Fitting a nanobody to a PadR family regulator

A surface that mixes aromatic rings, charged side chains and exposed backbone is a demanding one to bind. The rings offer greasy contact, but polar groups that get covered lose their water and need new partners. This site on a PadR family transcriptional regulator from Krasilnikovia cinnamomea posed that problem to a 112-residue nanobody. All structures and effects on binding here came from a prediction model, so they are plausible guesses rather than measurements.

Target sequence: MHRVDTTQLLKGVLDLAVLAVLCEEDGYGYDILRRLRAAGLADVGDASVYGTLRRLFNAGYLTTYVVPSDEGPHRKYYALNPAGRAELQRGGKVWYGFASTMNDLLRERGTA

Starting nanobody: EVQLVESGGGLVQAGGSLRLSCVASGIEIEFIVVAWYRQPPGNERDWVATIYDEKTYYADSVKGRFTVSRDNAKNTLYLQMNSLEPEDTATYYCWDDPFEIWGQGTLVTVSS

Numbering runs sequentially along each chain, without an antibody scheme. At the start, the binder's CDR3 placed Phe99 among the target's helices, near Tyr30, Leu33 and Tyr50, while its Asp97 and Glu100 paired with the target's Arg75. CDR1 lay against the target's Tyr50 and Arg54, and CDR2 and the framework met the loop carrying Pro73 and His74. Each round changed the best binder so far, the incumbent, and was compared with it.

Round 1, p.Asp97Ser/p.Pro98Gln in CDR3, was predicted to improve binding. Ser97 still touched the target's Arg75 but gave up the salt bridge and hydrogen bonds of the aspartate. Gln98 kept proline's backbone pairing with the target's Gly29 and Tyr30 and added hydrogen bonds to the backbone of Gly29 and Lys76. Its amide, able to both donate and accept, may have outweighed the loss next door. This design became the incumbent.

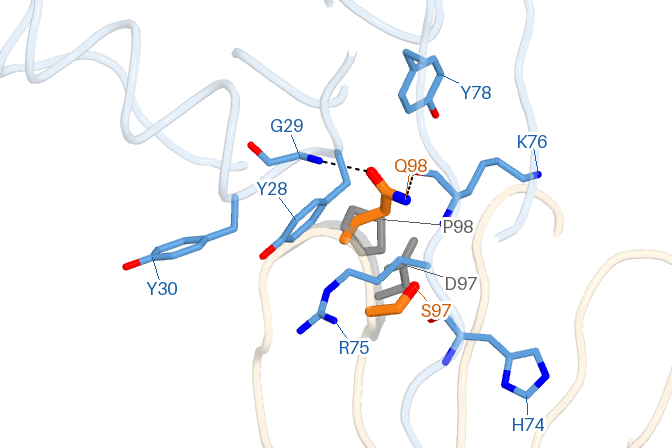
The p.Asp97Ser/p.Pro98Gln changes near the target's Gly29, Tyr30, Arg75 and Lys76, with old side chains gray, new ones orange and target residues blue. Throughout, dashed lines are the polar contacts of just the one model drawn; the text follows the consensus of the predictions, so the two can differ.

Round 2 brought p.Tyr52Trp/p.Tyr57Lys/p.Ser97Asp and was predicted to strengthen binding greatly. In CDR2, Trp52 laid a larger ring on the same target residues, Val66 and His74, and Lys57 hydrogen bonded to the backbone of the target's Ser69 and Asp70, where tyrosine had only grazed His74. The restored Asp97 regained its hydrogen bonds to Arg75 and the Lys76 backbone. Any of these could have helped, and all were carried forward.

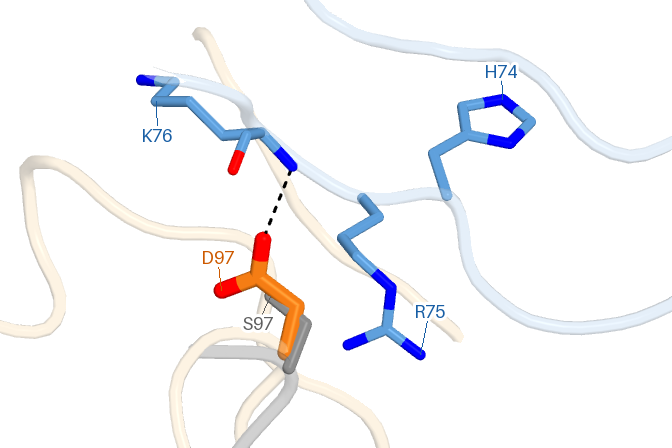
The p.Ser97Asp change beside the target's His74, Arg75 and Lys76.

In round 3, p.Ile32Ala/p.Lys57Tyr was predicted to impair binding severely. The model could not place the binder with confidence, leaving no new contacts to read. Tyrosine removed the amine that had reached the target's loop backbone. Ile32 had hardly met the target, so any cost of shrinking it may have come from loosening CDR1.

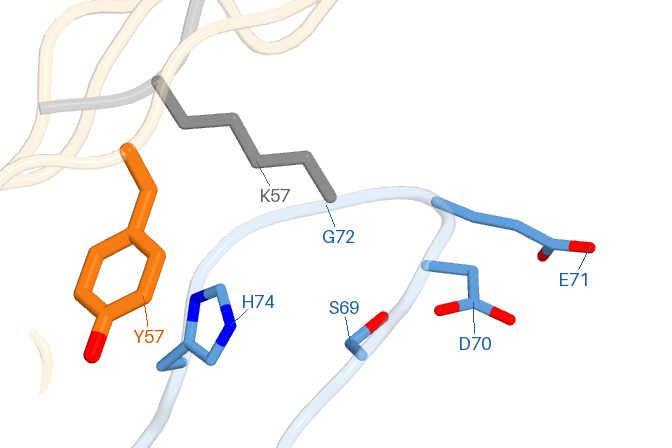
The p.Lys57Tyr change near the target's Ser69, Asp70 and His74.

A large predicted loss of binding followed p.Trp52Leu/p.Asp97Met/p.Phe99Tyr in round 4. Again no reliable pose emerged. The changes shrank the side chain on the target's Val66 and His74, removed the carboxylate beside Arg75 and added a hydroxyl among the helices, so the cause could not be singled out.

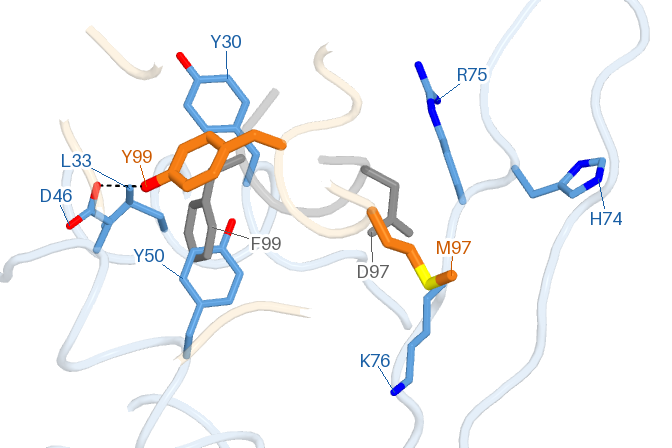
The p.Asp97Met/p.Phe99Tyr changes near the target's Tyr30, Leu33, Tyr50 and Arg75.

Round 5 tried p.Glu28Leu/p.Ala35Val, which was predicted to weaken binding. Leu28 in CDR1 still lay on the target's Tyr50 but could make neither glutamate's side-chain hydrogen bond to it nor the salt bridge with Arg54. Val35 lost alanine's contact with the target's Pro73, as did the binder's Tyr37, Trp47 and Thr50, suggesting that the branched side chain displaced that loop.

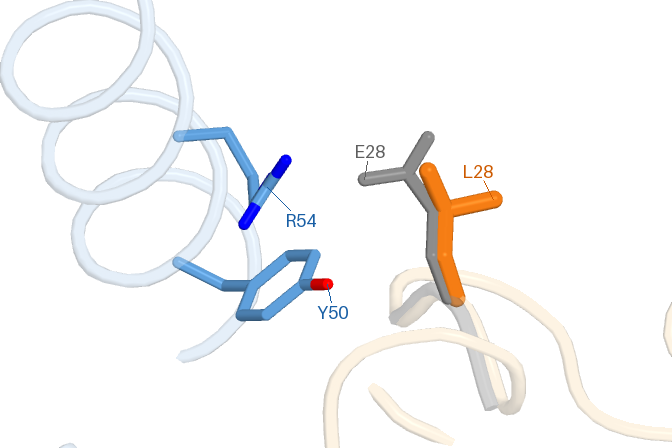
The p.Glu28Leu change beside the target's Tyr50 and Arg54.

The p.Ala35Tyr/p.Glu100Tyr pair of round 6 was predicted to impair binding. Tyr100 traded the salt bridge with the target's Arg75 for packing and hydrogen bonds around Tyr28 and Arg75. Tyr35 touched Pro73 and bonded to the His74 backbone, but the binder's Tyr37, Trp47 and Thr50 again came off Pro73. The new contacts apparently did not repay the lost charge pair and packing.

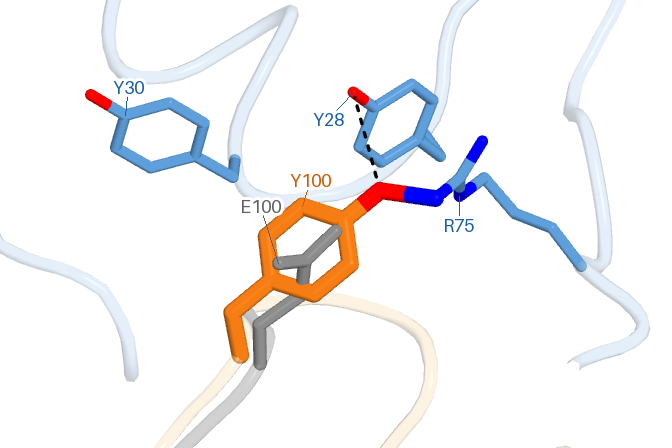
The p.Glu100Tyr change among the target's Tyr28, Tyr30 and Arg75.

With p.Gly26Ser/p.Ile27Val in round 7, predicted binding was essentially unchanged. Ser26, like glycine, only brushed the target's Ala47 and Tyr50, and Val27 rested on Tyr50 as isoleucine had. This edge of CDR1 seemed to tolerate small substitutions, although the binder's Phe99 slipped off Leu33. The incumbent stayed.

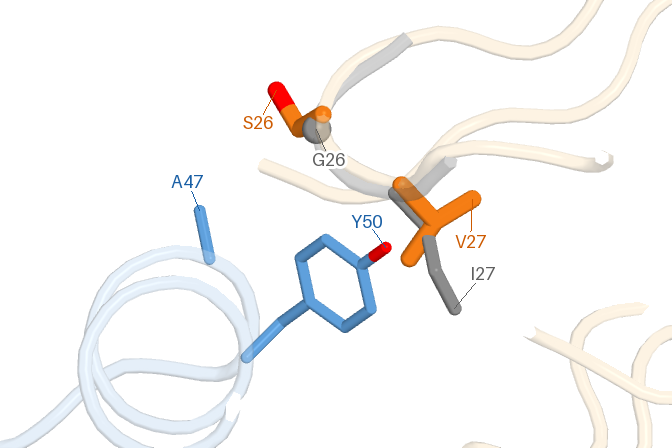
The p.Gly26Ser/p.Ile27Val changes next to the target's Ala47 and Tyr50.

Round 8, p.Phe99Tyr/p.Ile101Val, was predicted to weaken binding sharply. Tyr99 kept most of phenylalanine's neighbours and hydrogen bonded to the backbone of the target's Asp46 and Tyr50, but lost Val49. Position 101 had scarcely touched the target. A hydroxyl may cost more to bury in this largely hydrophobic pocket than its bonds return, though an effect of Val101 on the loop could not be excluded.

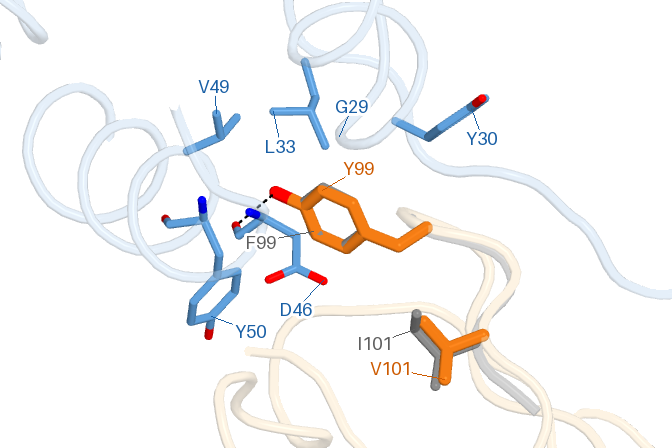
The p.Phe99Tyr/p.Ile101Val changes by the target's Leu33, Asp46, Val49 and Tyr50.

For round 9, p.Trp52Tyr/p.Gln98Phe/p.Glu100Asp was predicted to impair binding. Phe98 reached the target's Val49, Tyr50, Leu53 and Tyr78 but could not make glutamine's hydrogen bonds to the Gly29 and Lys76 backbone. Tyr52 lost His74, and the binder's Val2 left the target's Asp46. Asp100 preserved the salt bridge with Arg75, which made it the least likely culprit.

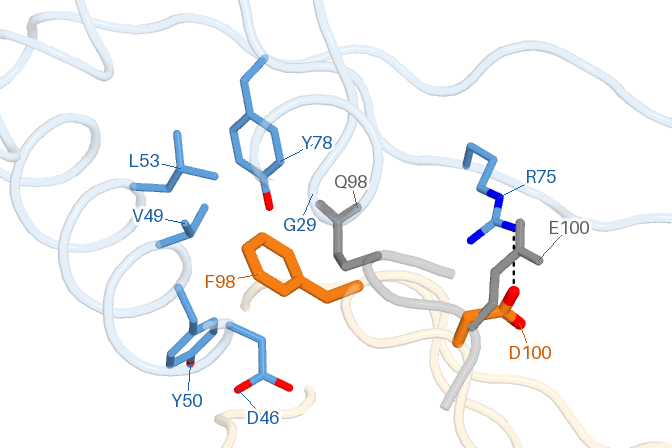
The p.Gln98Phe/p.Glu100Asp changes near the target's Gly29, Tyr50, Leu53, Arg75 and Tyr78.

In round 10, p.Gly26Glu/p.Glu100Asp was predicted to strengthen binding. Glu26 packed against the target's Ala47, which glycine had barely reached, and Asp100 held Arg75 with a shorter side chain. Added contact in CDR1 or a less flexible salt bridge could explain the gain. Both changes passed into the new incumbent.

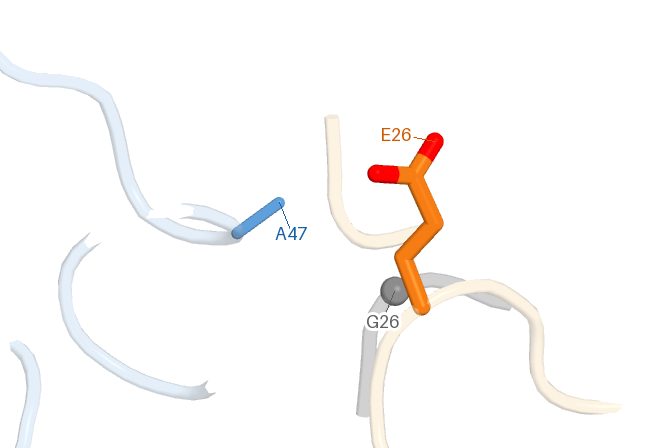
The p.Gly26Glu change beside the target's Ala47.

Round 11 introduced p.Val33Tyr/p.Asp97Ser and was predicted to impair binding heavily. Tyr33 in CDR1 spread from the target's His74 onto Val66 and Arg75. Ser97 kept only the backbone hydrogen bond to Arg75, and the binder's Asp53 lost its salt bridge with Lys76. Serine had been part of a gain in round 1, so crowding by the new ring may have mattered as well as the missing acid.

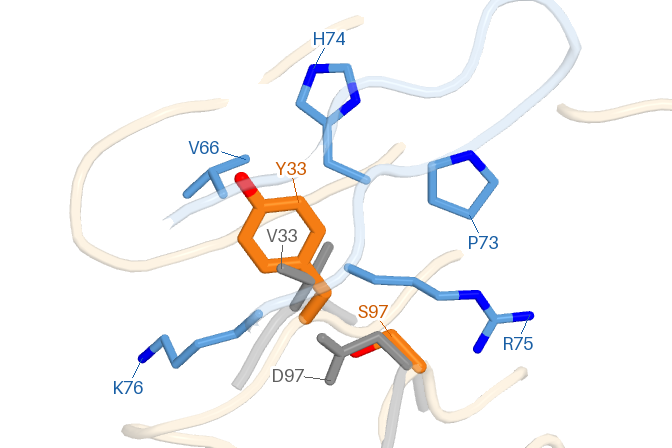
The p.Val33Tyr/p.Asp97Ser changes along the target's Val66, His74, Arg75 and Lys76.

Predicted binding weakened greatly with p.Ile32Thr/p.Lys57His in round 12. The contacts explained little. Thr32 stayed as marginal as isoleucine, and His57 made no lasting contact, but Lys57 by then only skimmed the target's Ser69 and His74. As in round 3, the two positions changed together, so a structural role for Ile32 remained a conjecture.

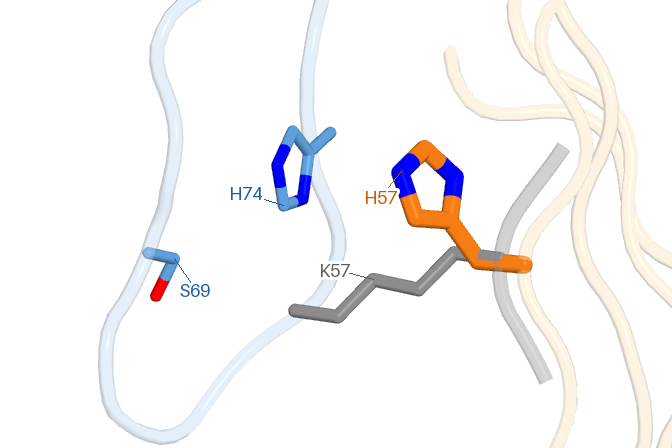
The p.Lys57His change near the target's Ser69 and His74.

Round 13, p.Phe31Tyr/p.Phe99Trp, was predicted to impair binding markedly. Tyr31 in CDR1 kept the same contacts with the target's Arg54 and Lys76, and Trp99 touched the same pocket residues as phenylalanine. The contacts therefore did not account for the loss, though the larger indole may have fitted poorly between the helices.

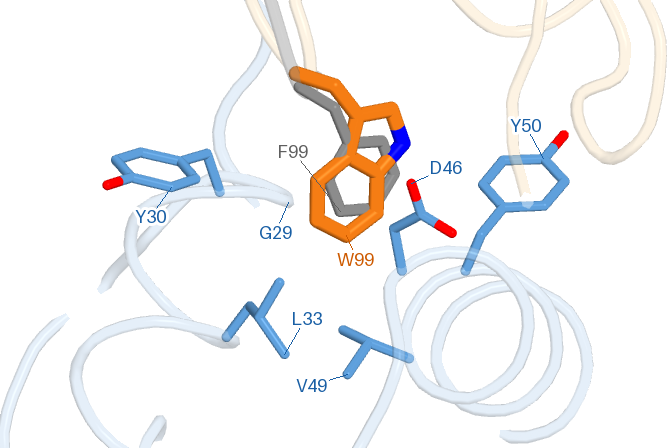
The p.Phe99Trp change among the target's Tyr30, Leu33, Val49 and Tyr50.

In round 14, p.Thr50Glu/p.Asp97Asn was predicted to weaken binding substantially. The binder's Glu50, in CDR2, gained packing on the target's Pro73 and hydrogen bonds to His74. Asn97, similar in shape to aspartate but neutral, lost its packing on Arg75 and its bond to the Lys76 backbone, and the binder's Asp53 again parted from Lys76. Those losses, or the cost of burying a new charge, may have outweighed the gains.

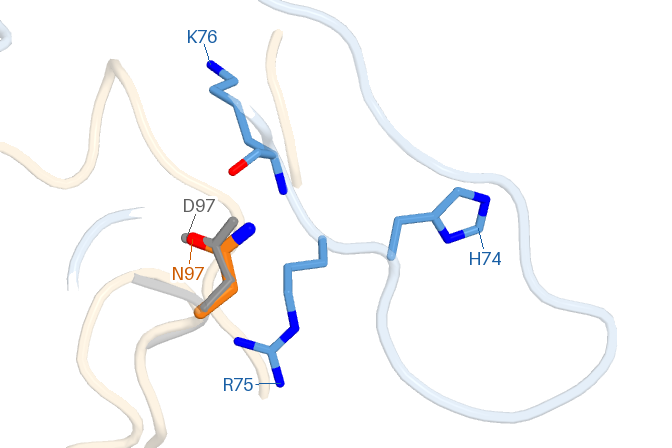
The p.Asp97Asn change beside the target's His74, Arg75 and Lys76.

The changes of round 15, p.Ile27Val/p.Gln98Arg, were predicted to impair binding severely. The binder had no dependable placement. Since Val27 had been tolerated in round 7, suspicion fell on Arg98, which put a long, positive side chain where a neutral amide had bonded to the target's Gly29 and Lys76 backbone.

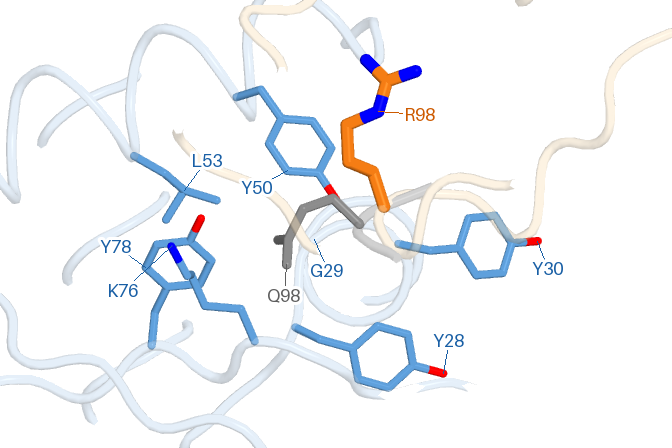
The p.Gln98Arg change near the target's Gly29, Tyr50, Lys76 and Tyr78.

Round 16 applied p.Trp52Tyr/p.Gln98Phe, and binding was predicted to weaken greatly. Tyr52 retained both Val66 and His74 on the target this time. Phe98 again exchanged glutamine's side-chain hydrogen bonds for hydrophobic contact, while the binder's Glu26 left Ala47, Phe99 left Gly29 and Val2 lost its hydrogen bond to Asp46. The ring at 98 may have pushed its neighbours out of place, though the smaller ring at 52 could also have contributed.

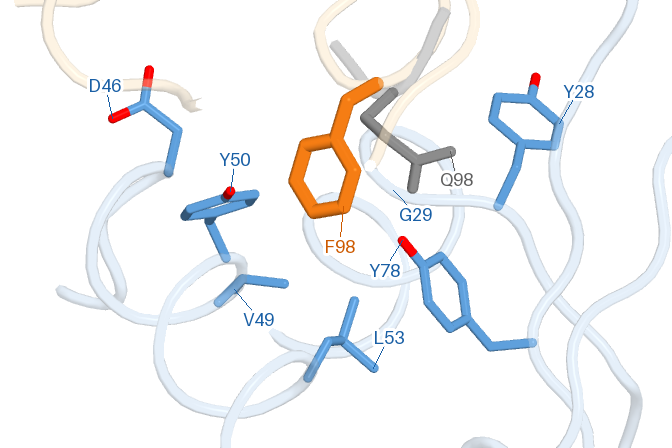
The p.Gln98Phe change among the target's Gly29, Val49, Tyr50, Leu53 and Tyr78.

In round 17, p.Phe31Leu/p.Asp100Tyr was predicted to impair binding strongly. Leu31 kept the contacts with the target's Arg54 and Lys76, although it offered the arginine no aromatic face. Tyr100, as in round 6, gained contacts with the target's Tyr28 and Tyr30 at the expense of the Arg75 salt bridge. The repeat suggested that charge was more useful here than extra surface.

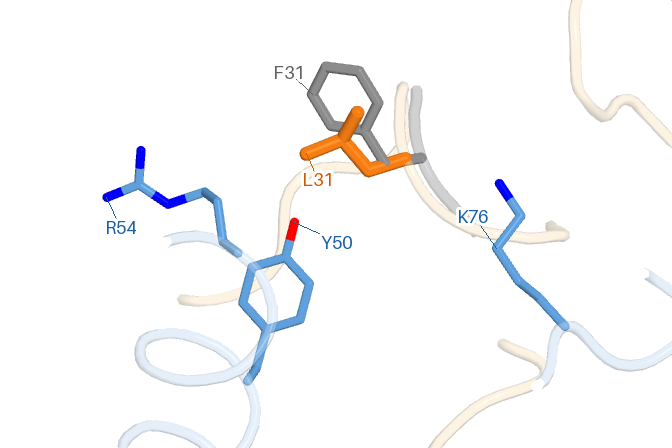
The p.Phe31Leu change near the target's Tyr50, Arg54 and Lys76.

Round 18 combined p.Phe31Trp/p.Trp95Glu/p.Phe99Thr and was predicted to weaken binding drastically. Thr99 kept only the target's Tyr50 among its pocket neighbours, Glu95 in CDR3 lost tryptophan's hold on Pro73, and the binder's Glu28 came away from Tyr50. Trp31 additionally reached the target's Phe57, probably too little to make up for removing aromatic anchors elsewhere.

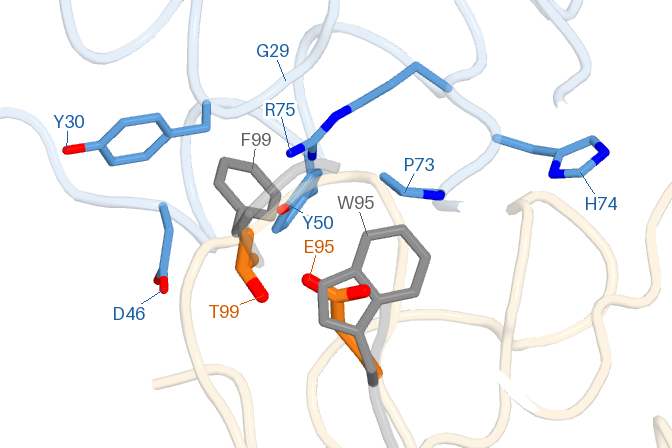
The p.Trp95Glu/p.Phe99Thr changes near the target's Tyr30, Tyr50 and Pro73.

With p.Glu26Asp/p.Ile27Phe/p.Asp100Asn, round 19 was predicted to impair binding greatly. The shorter Asp26 fell back from the target's Ala47, Phe27 stayed on Tyr50 without finding new partners, and neutral Asn100 lost the salt bridge with Arg75. Both features of the round 10 gain were thus undone, a plausible reason for the drop.

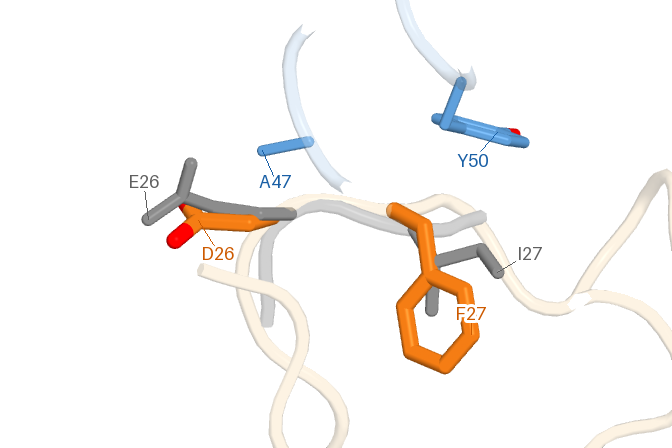
The p.Glu26Asp/p.Ile27Phe changes next to the target's Ala47 and Tyr50.

The best design overall was the incumbent from round 10, carrying p.Gly26Glu/p.Tyr52Trp/p.Tyr57Lys/p.Pro98Gln/p.Glu100Asp relative to the start. Its interface was modelled with confidence, and it was predicted to bind far better than the starting nanobody.

Final nanobody: EVQLVESGGGLVQAGGSLRLSCVASEIEIEFIVVAWYRQPPGNERDWVATIWDEKTKYADSVKGRFTVSRDNAKNTLYLQMNSLEPEDTATYYCWDDQFDIWGQGTLVTVSS

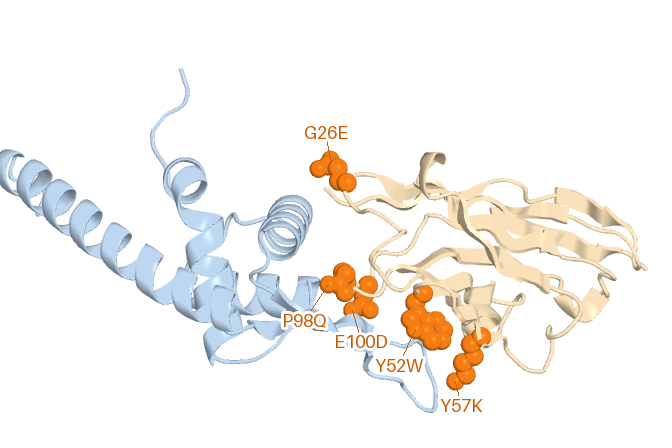
The final complex, with the target pale blue, the binder pale orange and the side chains that differ from the start as orange spheres.

No change was tested alone, so the lessons rest on recurring patterns. The predictions favored a CDR3 with Phe99 in the pocket lined by the target's Tyr30, Leu33, Val49 and Tyr50, a neutral amide at 98 to meet the Gly29 and Lys76 backbone, and acids at 97 and 100 beside Arg75. Around that core, the preferred binder had Glu28 facing the target's Tyr50 and Arg54, Phe31 on Arg54, Glu26 reaching Ala47, Trp52 over Val66 and His74, and Trp95 on Pro73. It also kept Ile32 and Lys57, for reasons the contacts left unclear.

The predictions argued against resizing the ring at binder position 99 or adding a hydroxyl to it, placing an aromatic or positive side chain at 98, removing the charge at 100, and enlarging Ala35 or Val33 against the target's Pro73 and His74 loop. Above all, they favored keeping charge pairs and backbone hydrogen bonds intact over trading them for more contact surface.